Q: The target is a UPF0033 domain-containing protein from Sutterellaceae, and the design is a 63-residue minibinder.

Target sequence: MSETEARLHADQEISVDGKCPEPVLKSARALRGMQSGDILKVICLDPVSVHDLKAFSDQTGNALLAQETEEAAGAVHYIHWLRKR

Starting design: SFFSENQQITEDDISDLELLKRFRRVLVSRYDDLIKNGEDDKKKLELYRKAIESTEEYIKKLA

Here is the predicted structure of the unmutated complex.
């Protein structure tokens, strides 16, 4: 269990295997179904998602609480935690 | 005079298409800033170019 998972409880979790702009699009779609204050965990394969989801957070006001990397199943995963505004 | 409070437009308020158009504008703005500031990491610049192109293609599919 990561330090972030010990401190944050995700209300929804999605995995995004596609490249830009899919991480942004799929995160936006997931957030539409969530309540203010809910936390979305987004697991991406695309390293560009680190910059894209930061830009998305700045543009929309959904807070980017944390970003981490994790190796799992032989691949590097880029993990983002967003709180719905 | 013209007065407005600045409000962020969230994903709840706009379509997928409008979201991606705004996202593309942000990517282009950041890419231009990197060029203006003399960024020399060619892989980083190439990733931005490809991200912009991919986003444009996605926008065309949704339009």

How does the binder sit?

A: Every structure and effect described here comes from a model's assessment of the predicted interface, not from measurement. The binder uses a loop and two helices. In the loop, E11 lies against target A28 and L31 and hydrogen-bonds to R32 and N62, while D12 pairs with target K84. Along helix 1, D16 forms salt bridges with target R29 and R32, F23 rests on target P21, V24 and D52, and R30 pairs with target D58. Helix 2 covers target C20, P21, E22, L25 and V48. This design is the first parent sequence, replaced only when a round improves on it.

Q: What does D16F do in helix 1?

A: It is expected to give a much weaker binder. Phenylalanine lies across target L25, A28, R29 and R32, but cannot form aspartate's salt bridges to the two arginines. A bulky, uncharged ring probably suits this positive patch poorly.

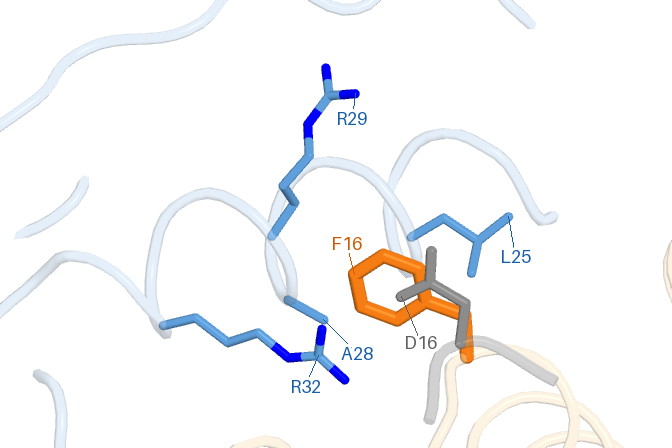
D16F beside target L25, A28, R29 and R32, with the old side chain gray, the new one orange and target residues blue. The close-ups each come from a single predicted structure, whose polar contacts are dashed; the text goes by what most predictions agree on, which may be fewer bonds.

Q: And L19Y, a turn further along?

A: Binding becomes far less likely, by the model. Leucine only grazes target V24, A28, F56 and Q59, whereas tyrosine presses on F56 and T60. Meanwhile the binder's loop loses contacts with target R85, A28 and K84, suggesting that the larger ring pushes it out of place.

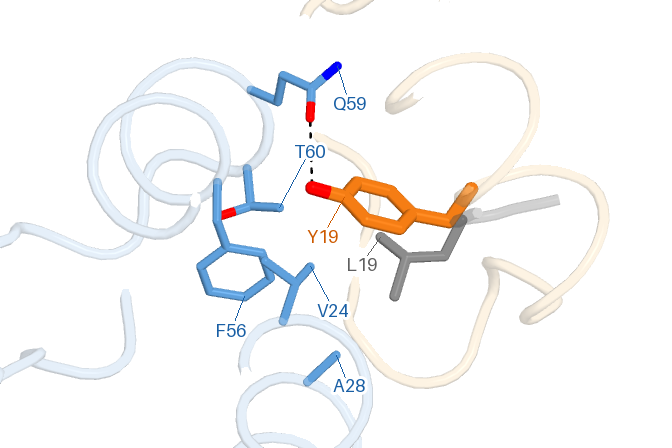
L19Y with target V24, A28, F56, Q59 and T60.

Q: How about L19M?

A: This is expected to be a weaker binder, though the drop is smaller than with tyrosine. Methionine makes fuller contact with target A28 and F56 than leucine does, and binder Q8 gains a hydrogen bond to target R85. These gains do not explain the decline.

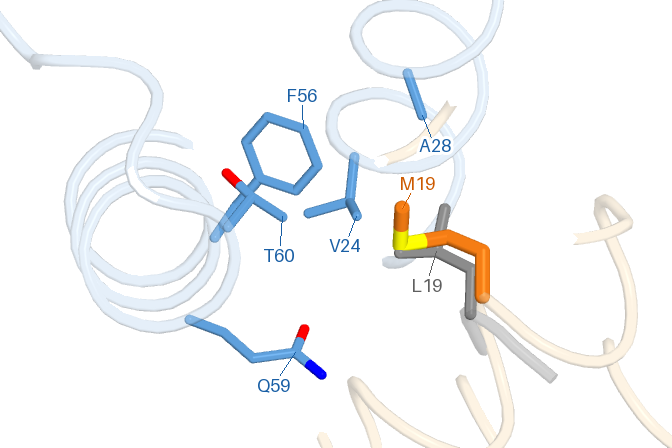
L19M among target V24, A28, F56, Q59 and T60.

Q: What comes of I9L in the loop?

A: The model finds it about as likely to bind, so the parent sequence stays. Both isomers merely brush target Q59 and T60, which may be why their shape matters little.

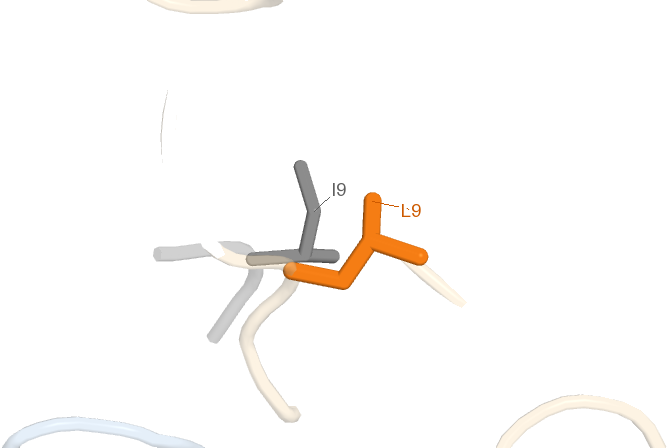
I9L, with no target residue near enough to draw.

Q: What about I14V+D16E+L47E, spanning the loop and both helices?

A: The combination is expected to be a stronger binder and becomes the parent sequence. V14 keeps the backbone hydrogen bond to target R32, and E16 keeps the salt bridges to target R29 and R32. E47 still touches target V48, as leucine does, but also reaches target H51 with a hydrogen bond that leucine's side chain cannot make. Elsewhere, binder I9 gains a backbone-to-backbone bond with target Q59, while binder F23 and T55 lose contact with target P21. The H51 bond is a plausible contributor, but this round isolates no single mutation.

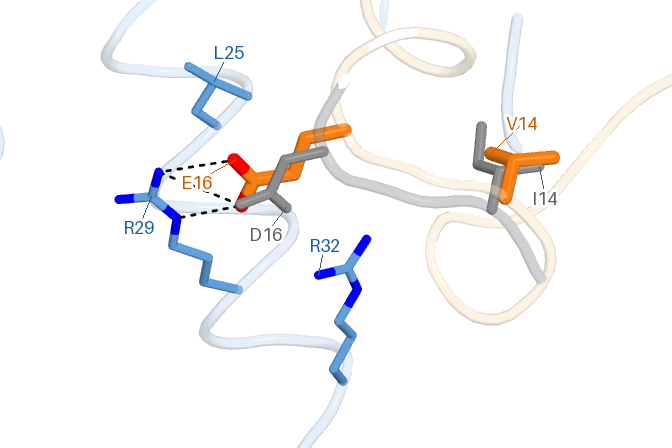
D16E and I14V near target L25, R29 and R32.

Q: On that parent sequence, how does L19I fare?

A: By the model, it is far less likely to bind. Leucine now rests against target F56. Isoleucine loses that contact while keeping the backbone bond to target Q59, and the bonds from binder I9 to target Q59 and binder E47 to target H51 disappear. With tyrosine and methionine also disfavored, this spot seems to select for leucine's shape beyond simple hydrophobicity.

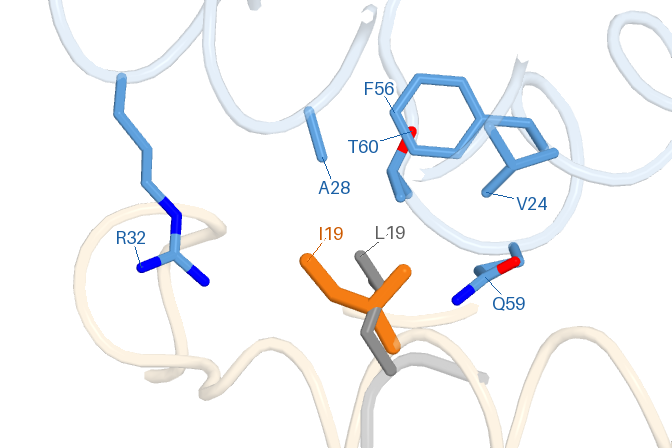
L19I with target V24, A28, R32, F56, Q59 and T60.

Q: What does the loop mutation D12Y do?

A: Expected binding strength is about the same, and the mutation is not kept. Aspartate's salt bridge to target K84 gives way to a glancing contact with target R32, and binder E11 loses its own bridge to K84. Pairing with that lysine appears dispensable.

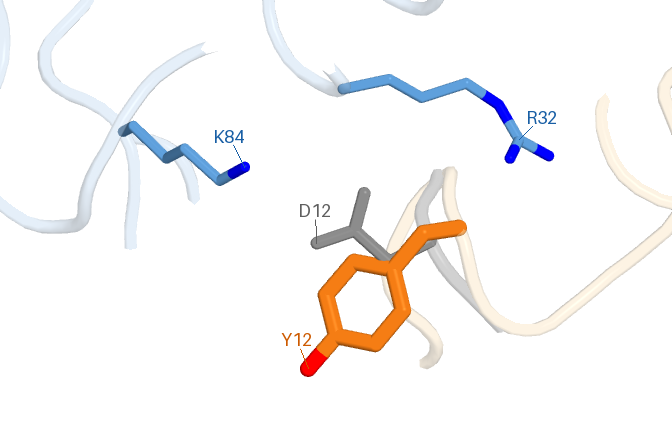
D12Y near target R32 and K84.

Q: And L19Y+F23N+E47F, across the two helices?

A: That design is far less likely to bind, by the model. In the parent sequence these positions touch target F56, the patch of C20, V24, D52 and A55, and the V48 and H51 pair, respectively. The variant cannot be placed reliably, so its contacts are unknown. L19Y may contribute, given its earlier result alone, but the effects cannot be separated.

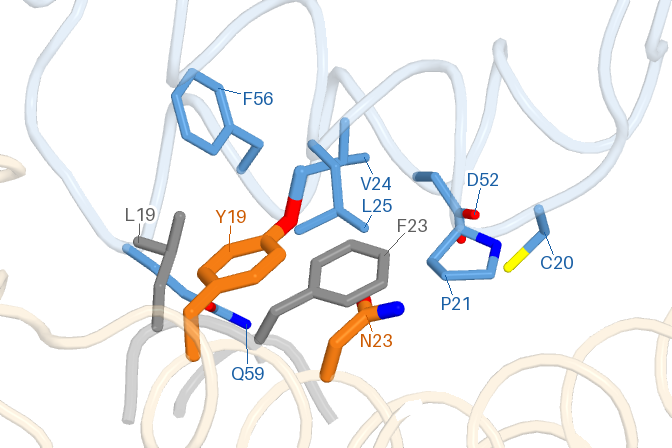
F23N and L19Y with target C20, P21, V24, L25, D52, F56 and Q59.

Q: What happens with L20M in helix 1?

A: A weaker binder is expected. Leucine covers target P21 and L25, while methionine keeps P21 and trades L25 for V24. Binder Y58 also loses its hydrogen bond to target E22. Branched leucine may fit this nonpolar surface better than a flexible chain.

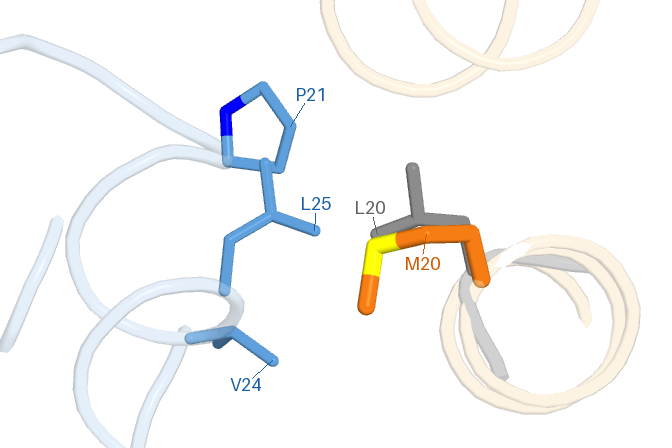
L20M against target P21, V24 and L25.

Q: How does E11H in the loop compare?

A: It is about equally likely to bind, by the model, and is not carried forward. Histidine keeps the hydrogen bond to target N62 and touches target T60, giving up glutamate's contacts with target A28, L31, R32 and K84. The contacts do not explain why so much change costs so little.

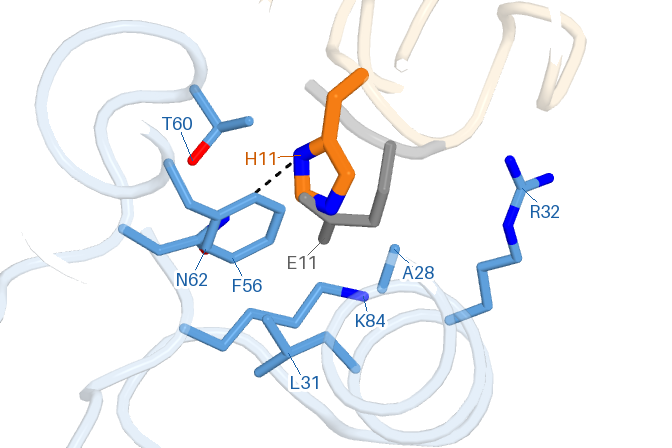
E11H amid target A28, L31, R32, F56, T60, N62 and K84.

Q: And E47W in helix 2?

A: Tryptophan is expected to make a weaker binder. It lies on target P47 and V48, abandoning glutamate's packing and hydrogen bond with target H51. Binder E16 also loses its bridge to target R32. A polar partner for the histidine seems more useful here than added hydrophobic bulk.

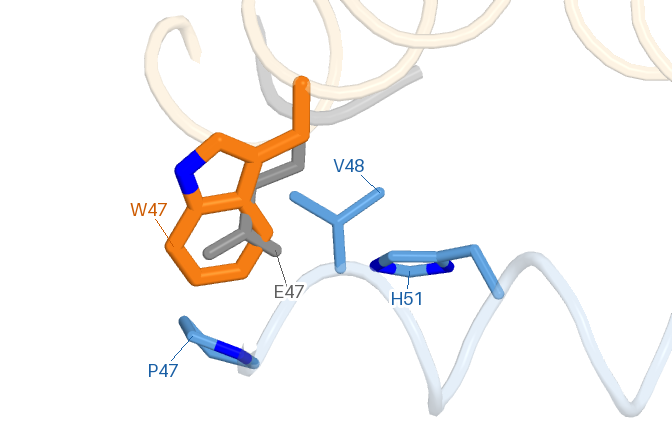
E47W beside target P47, V48 and H51.

Q: What about Y58T, further along that helix?

A: Threonine is expected to make a stronger binder, and this becomes the parent sequence. Tyrosine spans target P21, E22 and L25 and hydrogen-bonds to E22, whereas threonine touches only P21. However, binder S54 gains a hydrogen bond to the backbone of target C20. The smaller side chain may let helix 2 settle more favorably against this target loop.

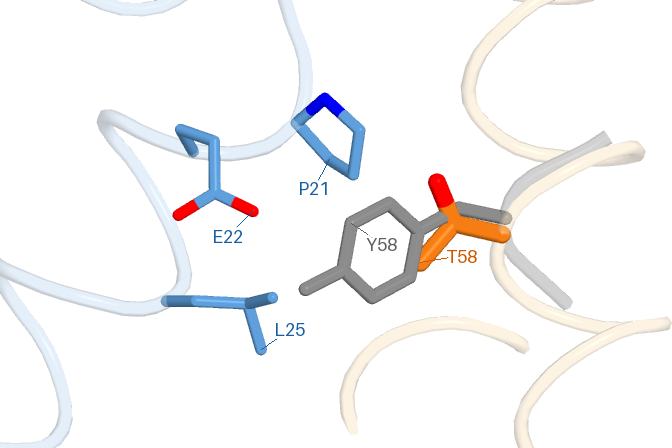
Y58T beside target P21, E22 and L25.

Q: From there, what does F23L do in helix 1?

A: It makes binding less likely, by the model. Leucine retains target V24, D52 and A55 but loses the ring's contact with target C20. Binder Q8 and R22 stop packing against target Q59, and binder R30 leaves target A55. The shorter side chain probably fills this space less well.

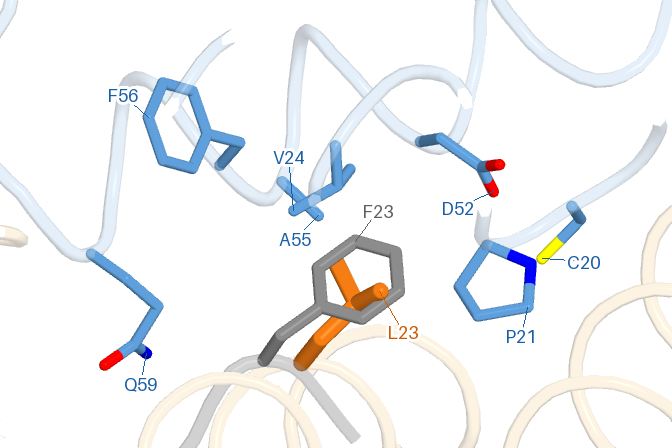
F23L with target C20, P21, V24, D52, A55, F56 and Q59.

Q: And the combination T10D+F23L+E53S?

A: This is expected to bind about as strongly as the parent sequence, which stays. In the loop, D10 only skims target R85, where threonine sits firmly. L23 touches target V24, A55 and F56, without phenylalanine's contacts to target C20 and D52. Position 53 in helix 2 has no stable target contact either way. The two added mutations apparently offset F23L, though the contacts do not show how.

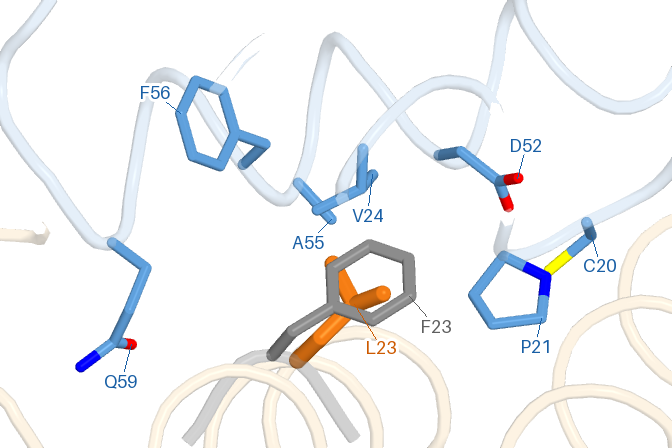
F23L from the combined round, with target C20, P21, V24, D52, A55, F56 and Q59.

Q: What is the effect of E46A in helix 2?

A: The modelled likelihood of binding is essentially unchanged, and E46 stays. Neither glutamate nor alanine holds a lasting contact with the target, which fits that result.

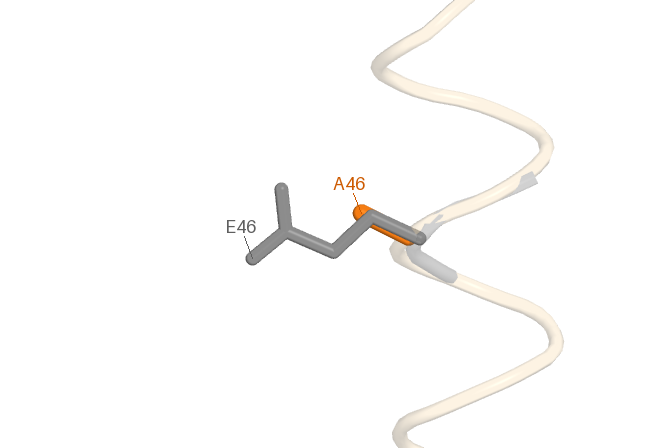
E46A, with no target residue within drawing range.

Q: And next door, E47N?

A: The model makes this one less likely to bind. Asparagine keeps target V48 but loses both the packing and the hydrogen bond with target H51, as tryptophan does. Polarity alone seems insufficient, and glutamate's reach or charge may be what counts.

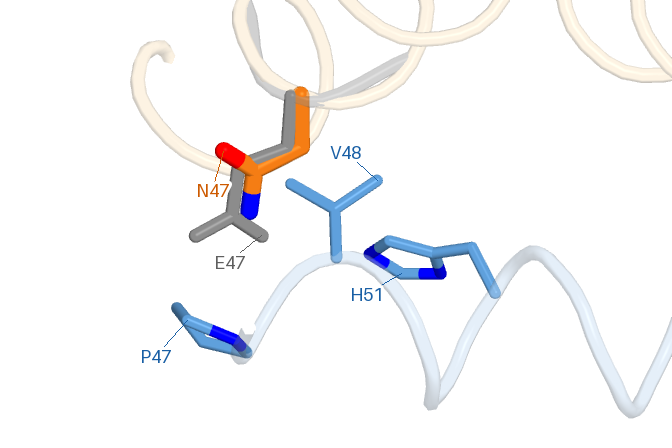
E47N near target P47, V48 and H51.

Q: How does R30L in helix 1 turn out?

A: It is expected to be a weaker binder. Arginine lies along target K54 and A55 and forms a salt bridge with target D58. Leucine keeps only A55, so the lost charge pair and shorter reach are likely causes.

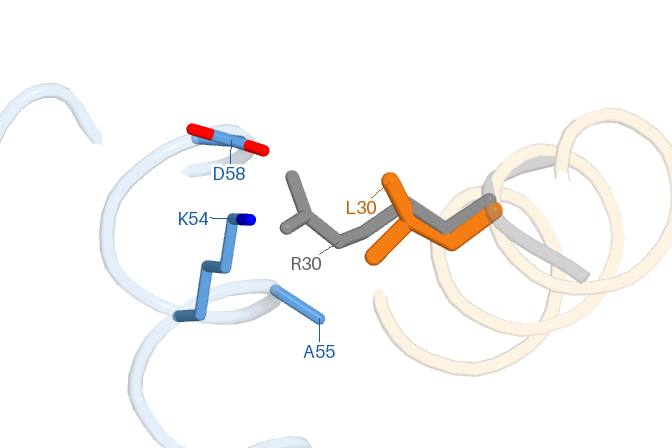
R30L with target K54, A55 and D58.

Q: What about Q8N+S15T+E16S, in the loop and the start of helix 1?

A: Binding is about as likely as before, by the model, and the parent sequence stands. Serine gives up glutamate's salt bridge to target R29 and only brushes target L25 and R32. Position 15 grazes target R32 either way. Like glutamine, N8 bonds to the backbone of target D58, and it adds hydrogen bonds to target Q59 and R85, although binder I9 loses its bond to Q59. Gains may balance losses, or the charge at position 16 may matter less than avoiding bulk there.

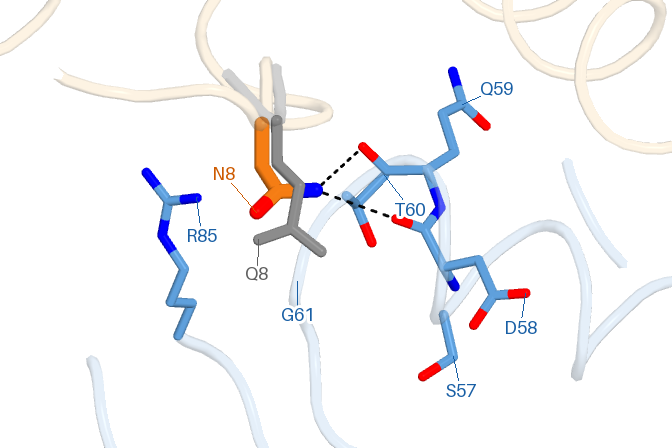
Q8N alongside target S57, D58, Q59, T60, G61 and R85.

Q: And V26M in helix 1?

A: The expectation is a weaker binder. Methionine keeps valine's contacts with target A55 and Q59 and adds target D58. However, binder L27 no longer rests on target A55, nor binder E47 on target H51. The longer chain may disturb how the helices seat.

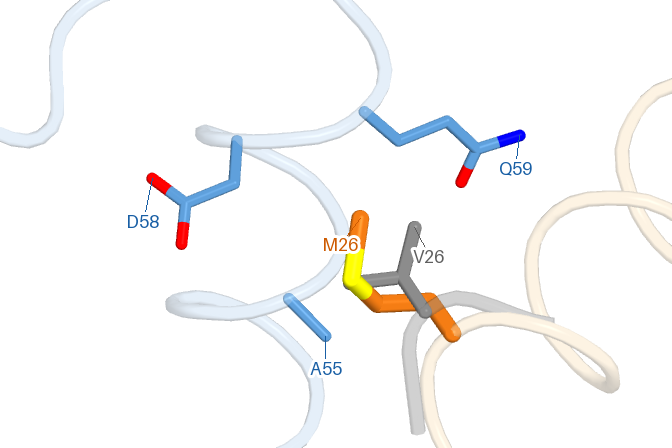
V26M against target A55, D58 and Q59.

Q: Which design comes out best overall?

A: The one carrying I14V+D16E+L47E+Y58T. It is expected to be a much stronger binder than the starting design, and its interface is predicted with confidence.

Final sequence: SFFSENQQITEDDVSELELLKRFRRVLVSRYDDLIKNGEDDKKKLEEYRKAIESTEETIKKLA

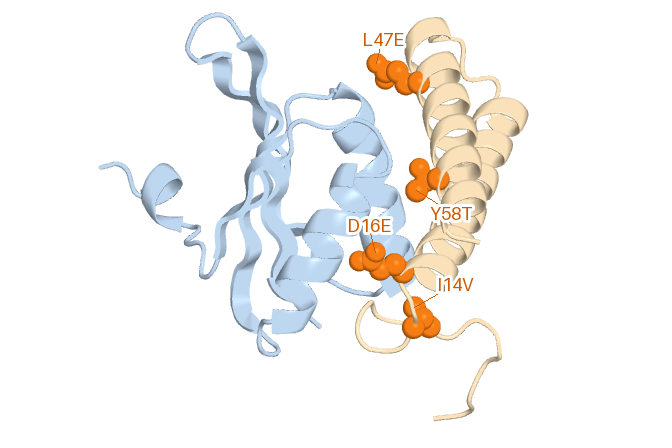
The final complex, with the target pale blue, the binder pale orange and side chains that differ from the start as orange spheres.

Q: What does this target want from a binder?

A: The predictions favor a closely fitted hydrophobic face on helix 1: L19 against target F56, L20 against target P21 and L25, F23 against target C20, V24, D52 and A55, and a compact V26 against target A55 and Q59. Around it, they favor arginine at binder position 30 for target D58, glutamate at 47 for target H51, and threonine over tyrosine at 58, beside target P21. An acidic residue at 16 suits target R29, though serine is tolerated in one combination. The binder's loop is more forgiving, perhaps because several of its bonds use the backbone.

The predictions argue against replacing L19, putting phenylalanine at 16, using methionine at 20 or 26, shrinking F23 on its own, or removing the partners of target H51 and D58. In these models, a side chain that fits counts for more than one that simply touches more of the target.